The target was a DUF523 domain-containing protein from Clostridia.

Target sequence: MKRILMVSHCVLNSFCENPPARDDYRADILKVVTEKNLSIFQLPCPELCYQGLDRNSIYPCSDEAAAYERYCESLMEPIIKNIDEYEKNGIEISGIIGIETSPSCSVMEKGAIMMKVLFDHLKKKGIKISMQTDMPIRKGENLFIEELKKI

Starting minibinder sequence: SLVEEVLGGDDSREARRKRRQVRQAVQFLNENINAEDDLGDEDRRKKKKRLRRHRKEQVRDILGLN

In silico complex, binder last:
Amino acid sequence: MKRILMVSHCVLNSFCENPPARDDYRADILKVVTEKNLSIFQLPCPELCYQGLDRNSIYPCSDEAAAYERYCESLMEPIIKNIDEYEKNGIEISGIIGIETSPSCSVMEKGAIMMKVLFDHLKKKGIKISMQTDMPIRKGENLFIEELKKI
Amino acid sequence: SLVEEVLGGDDSREARRKRRQVRQAVQFLNENINAEDDLGDEDRRKKKKRLRRHRKEQVRDILGLN
Repeated sequence: MKRILMVSHCVLNSFCENPPARDDYRADILKVVTEKNLSIFQLPCPELCYQGLDRNSIYPCSDEAAAYERYCESLMEPIIKNIDEYEKNGIEISGIIGIETSPSCSVMEKGAIMMKVLFDHLKKKGIKISMQTDMPIRKGENLFIEELKKI
Repeated sequence: SLVEEVLGGDDSREARRKRRQVRQAVQFLNENINAEDDLGDEDRRKKKKRLRRHRKEQVRDILGLN
């Protein structure tokens, strides 16, 4: 039974974080991945792709939001095709890890622009993801790894 | 306010951009701080505390203080 864990780009790539993370969850995440025999599907970083490393976050309330959403739609086309192919072949996408408070990549907060594009498609296709959580900025007093372990 | 302390009356294009970024970041994070959720009271309190700290750090980052 092959199962996929989708992760926002910055979950496993600290060079793209904005702001820079003060805590590193990569070892904890990879331990769960190994123990549960999951495959990783790492999503692109939409802000990196749109602006490069020297960038500012693009918020839903900004004048750029509509253009950025159209960009995210184009960016996500091959990702969506892969998702649809996995679903056709009985490969389950069992979880997704977003980025806490990200205006592009949060899956637990409303309005994140790339995630809106993704979840609009999943809803249209009737695809459900059973585990959904955001990577927090700091370890310690949070439930992130415990939520991930439920996958 | 921290924005006034750092930018003062600076009317440059860069200062206007930073003010706009701060406003947008604060709006987004406030909406998420106040969003309805299914967390228990203690977990919600911890989440709000983290997000308020993140809001402060985001403002400082936009202003070039971090």

Binding was never measured; every structure and effect described here came from computational prediction.

## Mutant 1: F28Y

Judged against the starting design, the first reference, F28Y conferred no change in predicted binding. On helix 2 of the binder, either ring lay against target residues Y59, P60, S102 and P103. The tyrosine hydroxyl added a hydrogen bond to the target's S102 backbone, perhaps only repaying the cost of taking a polar group out of water. The swap was not kept.

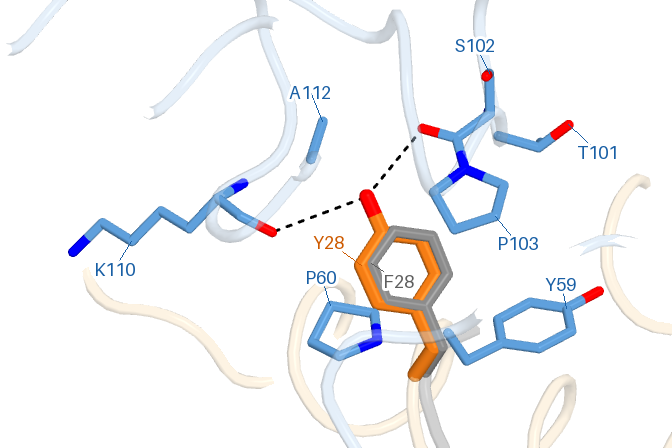
F28Y beside target residues Y59, P60, S102 and P103, with the old side chain gray, the new one orange and the target blue. Here and below, any dashes link polar atoms that lie close in one sampled model; the text goes by what most predictions agree on, which may be fewer bonds.

## Mutant 2: L29F

The L29F mutant was predicted to bind more strongly. Both side chains rested on target T101 from helix 2, and the broader ring may have covered it better. Elsewhere, binder Q21 gained a hydrogen bond to target N56, binder R53 formed a salt bridge with target E141, and binder D61 reached target P19, while binder Q58 lost its hydrogen bond to target Y59. This mutant became the reference.

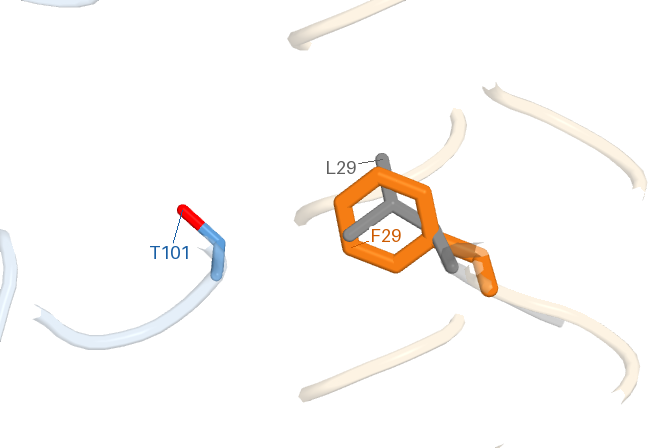
L29F beside target T101.

## Mutant 3: L51N

L51N reduced modelled target engagement relative to the reference. Leucine and asparagine alike only grazed target E109 from helix 3, so direct contact explained little. The recently gained bonds to target N56 and E141 disappeared, though other contacts formed. Asparagine is a poor helix former and may have unsettled this segment. L51 stayed.

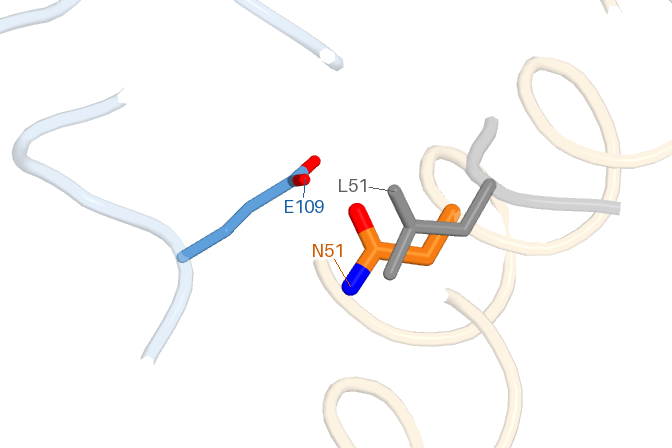
L51N beside target E109.

## Mutant 4: L51Y

For L51Y, the computed verdict was neutral. Where leucine had scarcely reached the target, tyrosine lay across its E100, T101 and E109 and hydrogen-bonded to E109. A larger footprint therefore did not guarantee a better design. The reference was unchanged.

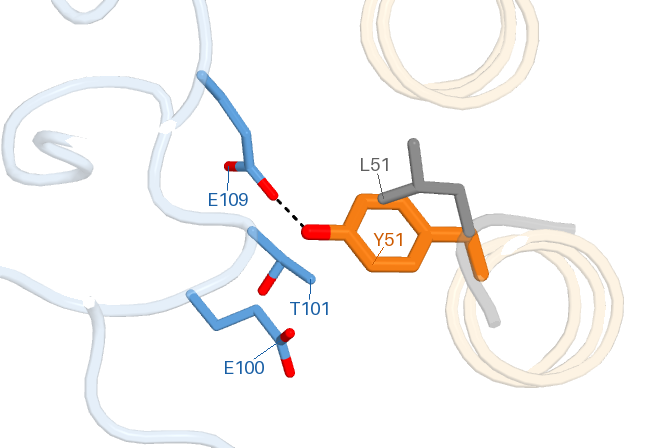
L51Y beside target E100, T101 and E109.

## Mutant 5: Q24M

With Q24M, predicted binding stayed put. Methionine reproduced the glutamine's contacts from helix 2 with target Y59, C61 and S62, while binder Q21 traded its hydrogen bond to target N56 for one to the S57 backbone. Both side chains are long and flexible, suggesting that shape mattered more here than a polar tip. Q24 was retained.

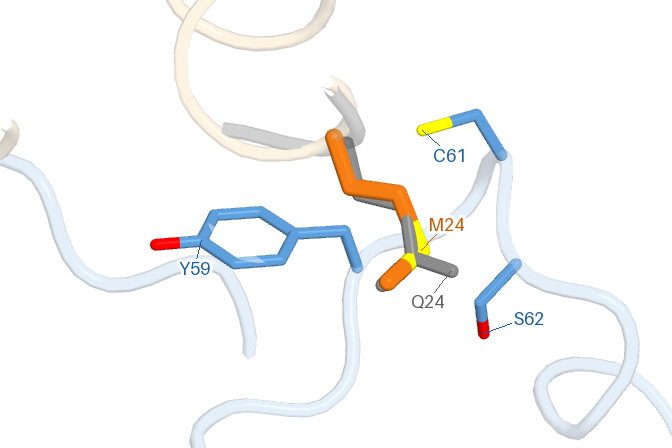
Q24M beside target Y59, C61 and S62.

## Mutant 6: Q58L

Relative to the reference, Q58L seemed to disfavor the modelled complex. The helix 3 glutamine had brushed target P19, P20 and Y59; leucine brushed only P19 and Y59, and binder R50 gained contact with target E141. These small changes did not explain the decline. The swap was dropped.

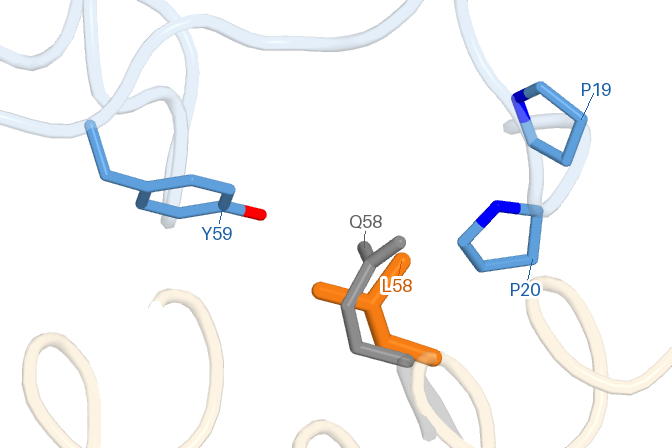
Q58L beside target P19, P20 and Y59.

## Mutant 7: Q58T

Q58T conferred improved predicted binding over the reference. Threonine made only glancing contact with target Y59 and T101, while binder L51 settled against target E109. Since it outdid both glutamine and leucine, a shorter side chain may have let helix 3 sit more comfortably. The swap joined L29F in the new reference.

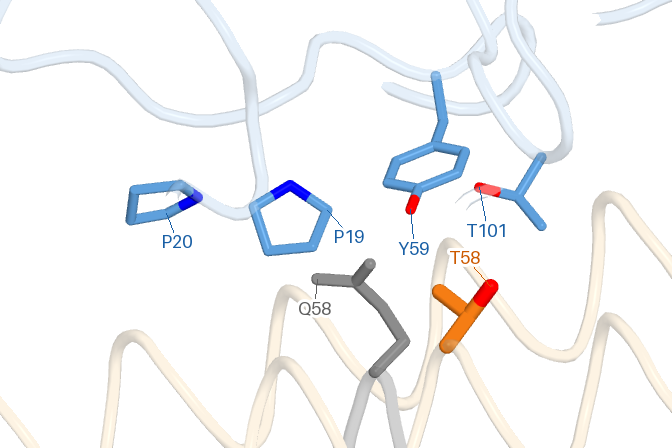
Q58T beside target P19, P20, Y59 and T101.

## Mutant 8: N32Q+E57A

The N32Q+E57A mutant was expected to bind less strongly. On helix 2, N32 had touched target E109 and K110 and hydrogen-bonded to the K110 backbone; the longer glutamine kept only E109. On helix 3, alanine reached target P20 where glutamate had had no lasting partner. Binder H54 also lost its hydrogen bond to target E100, while binder K47 gained a salt bridge with target E109. The broken backbone bond was a plausible cause, but the swaps were not separated, and neither was kept.

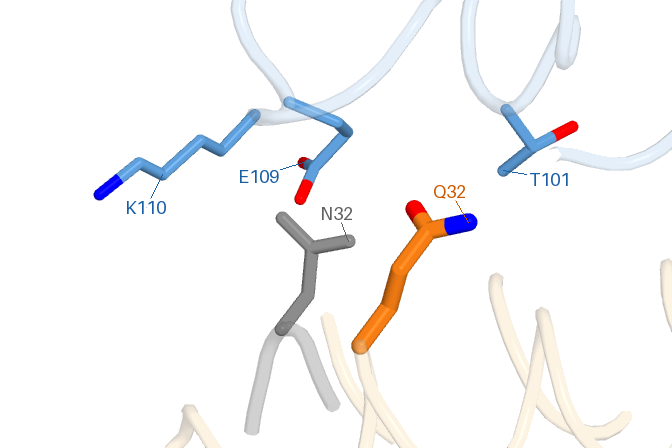
N32Q beside target T101, E109 and K110.

## Mutant 9: Q21K

Modelled engagement fell with Q21K. The lysine, on helix 2, preserved the hydrogen bond to the target's S57 backbone and added contact with its Y59, but binder R17 lost its hydrogen bond to target N56. A charged tip may have suited this polar loop less well than a neutral amide, which can both donate and accept hydrogen bonds. The reference stood.

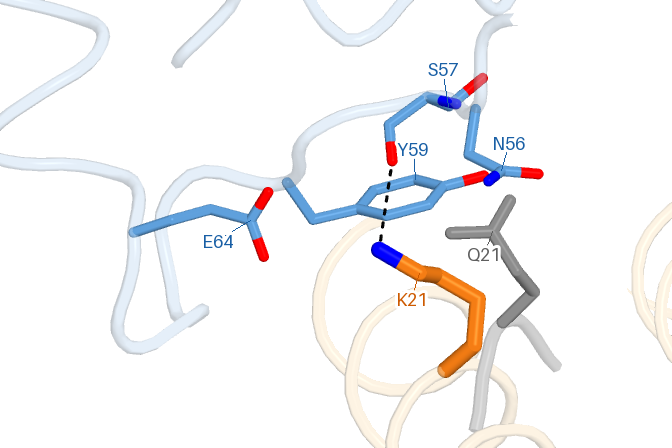
Q21K beside target N56, S57 and Y59.

## Mutant 10: R17H+F28L

R17H+F28L was computed to be strongly destabilizing for binding. In the reference, binder R17 had hydrogen-bonded to target N56, and binder F28 had spanned target Y59, P60, P103, E109 and G111. The mutant could not be placed reliably on the target, so its contacts were unknown. Losing a broad ring that suited the target's tyrosine and prolines was a likely cause, although R17H could have contributed. Both helix 2 swaps were discarded.

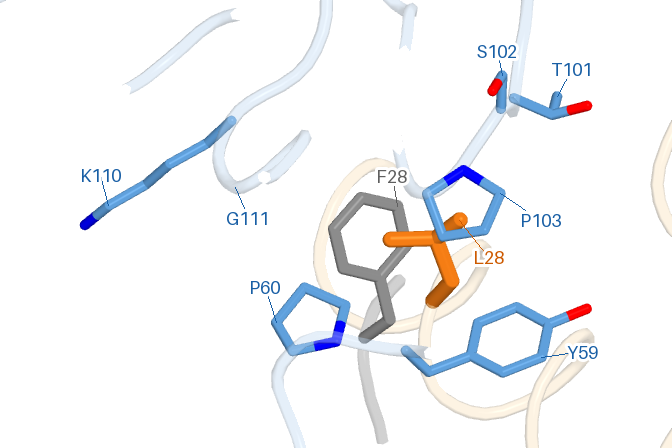
F28L beside target Y59, P60, P103 and G111.

## Mutant 11: Q21A

Predicted binding went down with Q21A. Alanine could not make the glutamine's hydrogen bond to the target's S57 backbone and found no persistent contact in its place. Together with Q21K, this suggested that the site needed both reach and a neutral polar tip. Q21 remained.

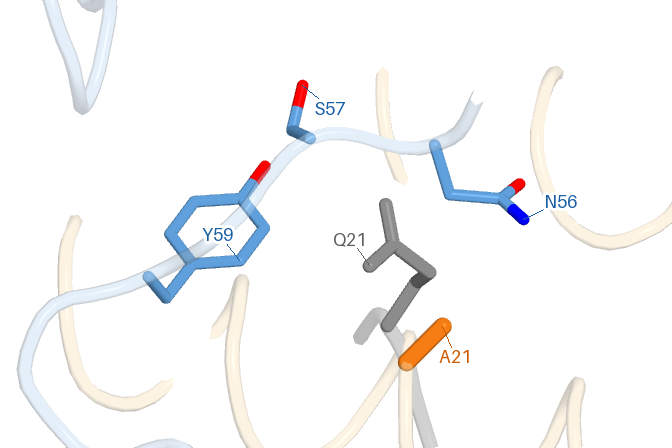
Q21A beside target N56, S57 and Y59.

## Mutant 12: N32Y

N32Y appeared to disfavor complex formation in the prediction. Tyrosine lay against target E100, T101 and E109 and hydrogen-bonded to target D134, but gave up K110 and its backbone bond. Binder H54 lost its hold on target E100, and binder E31 came close to the like-charged target E109. Both larger replacements for N32 had now lost K110, suggesting that asparagine had the length this site required. The swap was set aside.

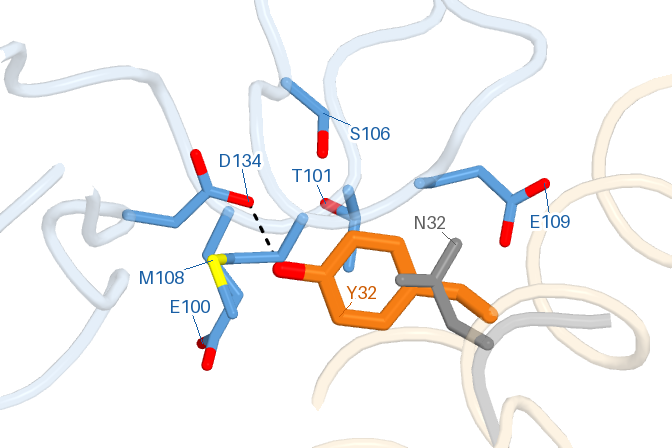
N32Y beside target E100, T101, E109 and D134, with the old binder laid onto the new pose.

## Mutant 13: F29L+N66M

Judged against the reference, F29L+N66M conferred diminished predicted binding. Binder F29 had covered target T101 and E109, whereas leucine reached only T101. In the binder's terminal loop, methionine lost the asparagine's contact with target R138. Binder N32 also lost some contact with target K110. The result agreed with the earlier benefit of L29F, though N66M may have shared the blame. Neither swap was carried forward.

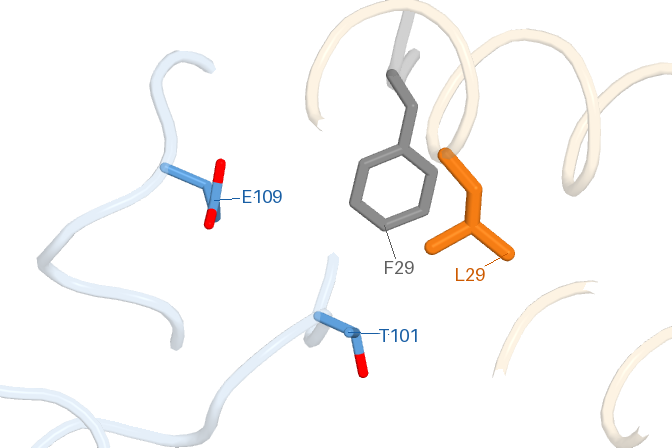
F29L beside target T101 and E109.

## Mutant 14: F28Y+H54L

The F28Y+H54L mutant was predicted to bind more strongly. Binder Y28 kept target Y59, P60 and P103 but lost E109 and G111. On helix 3, leucine gave up the histidine's hydrogen bonds to target E100 and E109 yet still rested on E100 and T101, and binder E57 gained contact with target I137.

F28Y alone had been neutral in the starting design, which pointed toward H54L, although that swap was never tried alone. Exposed hydrogen bonds compete with water, so covering the target's threonine methyl and glutamate stem may have been worth more. Both swaps entered the reference.

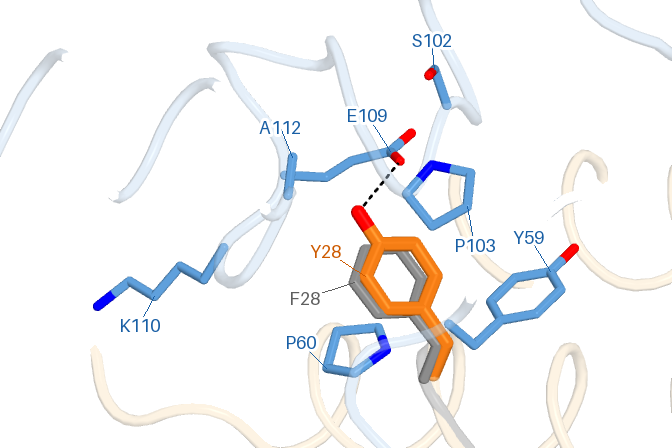
F28Y beside target Y59, P60, P103 and E109.

## Mutant 15: L54Q

L54Q lowered modelled engagement relative to the new reference. Glutamine kept target T101 but lost E100, and binder E57 slipped away from target I137. This single swap supported the inference that position 54 favored a nonpolar side chain, despite the acidic residues nearby. L54 stayed.

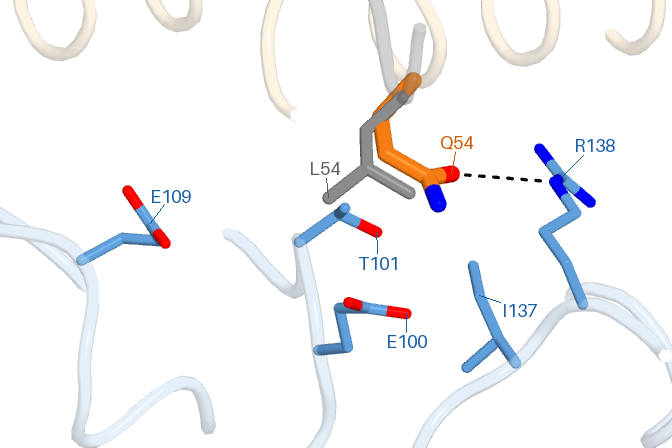
L54Q beside target E100, T101 and I137.

## Mutant 16: E57V

The computed verdict on E57V was stabilizing for binding. The glutamate had touched target I137 and formed a salt bridge with target R138. Valine exchanged both for target P20, and binder Y28 gained a hydrogen bond to the target's S102 backbone. Nonpolar contact with the proline ring may have outweighed an ion pair weakened by water. Alanine had also reached P20, but its smaller size or the accompanying N32Q could have hidden any benefit. This mutant became the reference.

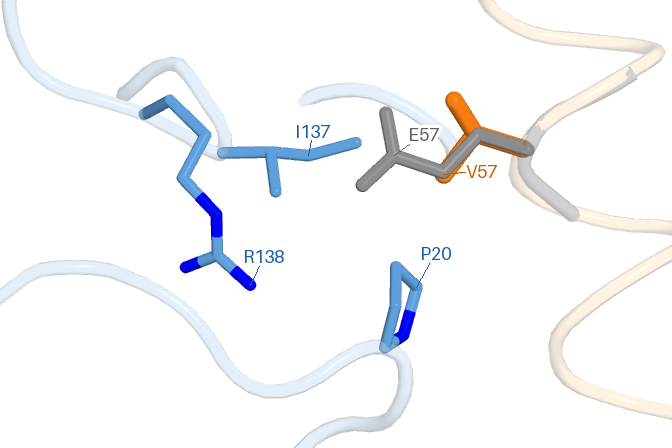
E57V beside target P20, I137 and R138.

## Mutant 17: Q24I

With Q24I, expected binding went down. Isoleucine held target Y59 and C61 but missed S62, and binder Q21 lost contact with target N56. Methionine had been tolerated, so the trouble probably lay in isoleucine's shorter, branched shape rather than its nonpolar character. The swap was dropped.

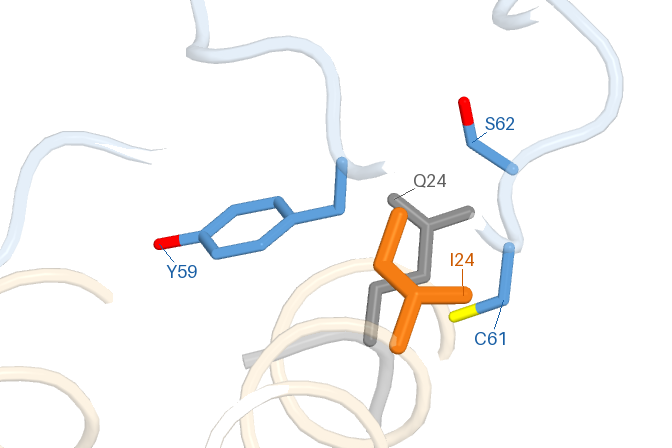
Q24I beside target Y59, C61 and S62.

## Mutant 18: R17T

Relative to the reference, R17T seemed to leave the predicted complex unaffected. Arginine by then only skimmed target N56, as did threonine. Its dispensability hinted that F28L had driven the large decline of R17H+F28L, although both the replacement and the background differed. The reference was retained.

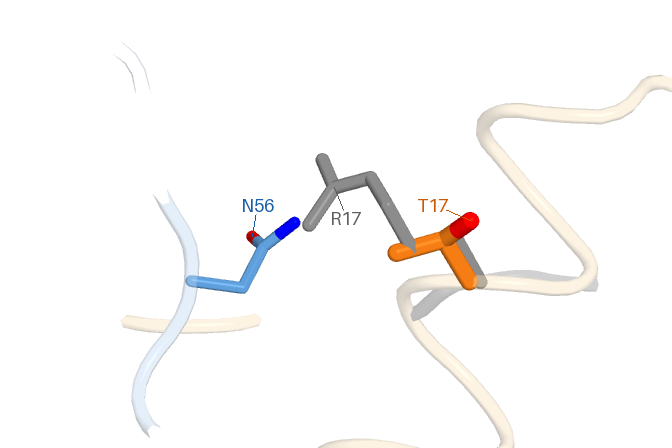
R17T beside target N56.

## What the target favored

The best design overall was mutant 16, carrying F28Y+L29F+H54L+E57V+Q58T. It was predicted to bind far better than the starting design, with a confidently modelled interface.

Final sequence: SLVEEVLGGDDSREARRKRRQVRQAVQYFNENINAEDDLGDEDRRKKKKRLRRLRKVTVRDILGLN

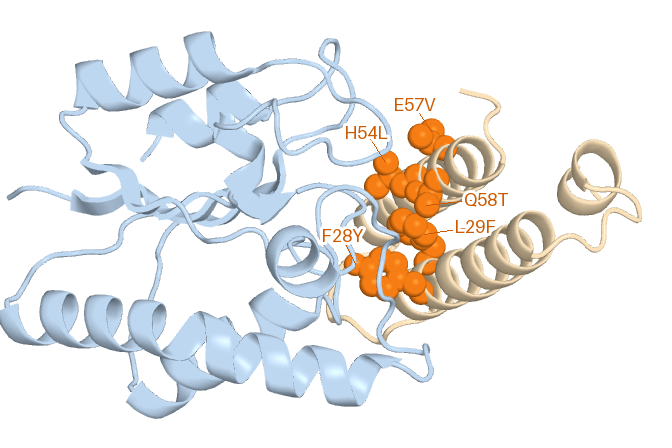
The final complex, with the target pale blue, the binder pale orange and the side chains that differ from the start as orange spheres.

The predictions favored a binder that laid two helices across the target's loops. On helix 2, they favored an aromatic ring at position 28, either phenylalanine or tyrosine, against target Y59, P60 and P103, and phenylalanine at 29 over target T101. Neutral amides flanked these rings: Q21 bonded to the target's S57 backbone and N32 to its K110 backbone. Position 24 suited a long, unbranched side chain, glutamine or methionine, along target Y59, C61 and S62.

On helix 3, the predictions favored leucine at 54 over target E100 and T101, valine at 57 against target P20, and a small threonine at 58. Binder R50 paired with target E100 and binder D61 met target P19 and P20, but neither was varied. Position 17 tolerated threonine, and position 51 tolerated tyrosine.

The choices the predictions disfavored were lysine or alanine at 21, isoleucine at 24, a larger side chain at 32, asparagine at 51, glutamine at 54, leucine at 58 and, probably, loss of the ring at 28. Extra hydrogen bonds or salt bridges were no assurance of better predicted binding; the favored combination was well-fitted nonpolar contact, flanked by hydrogen bonds to the target's backbone.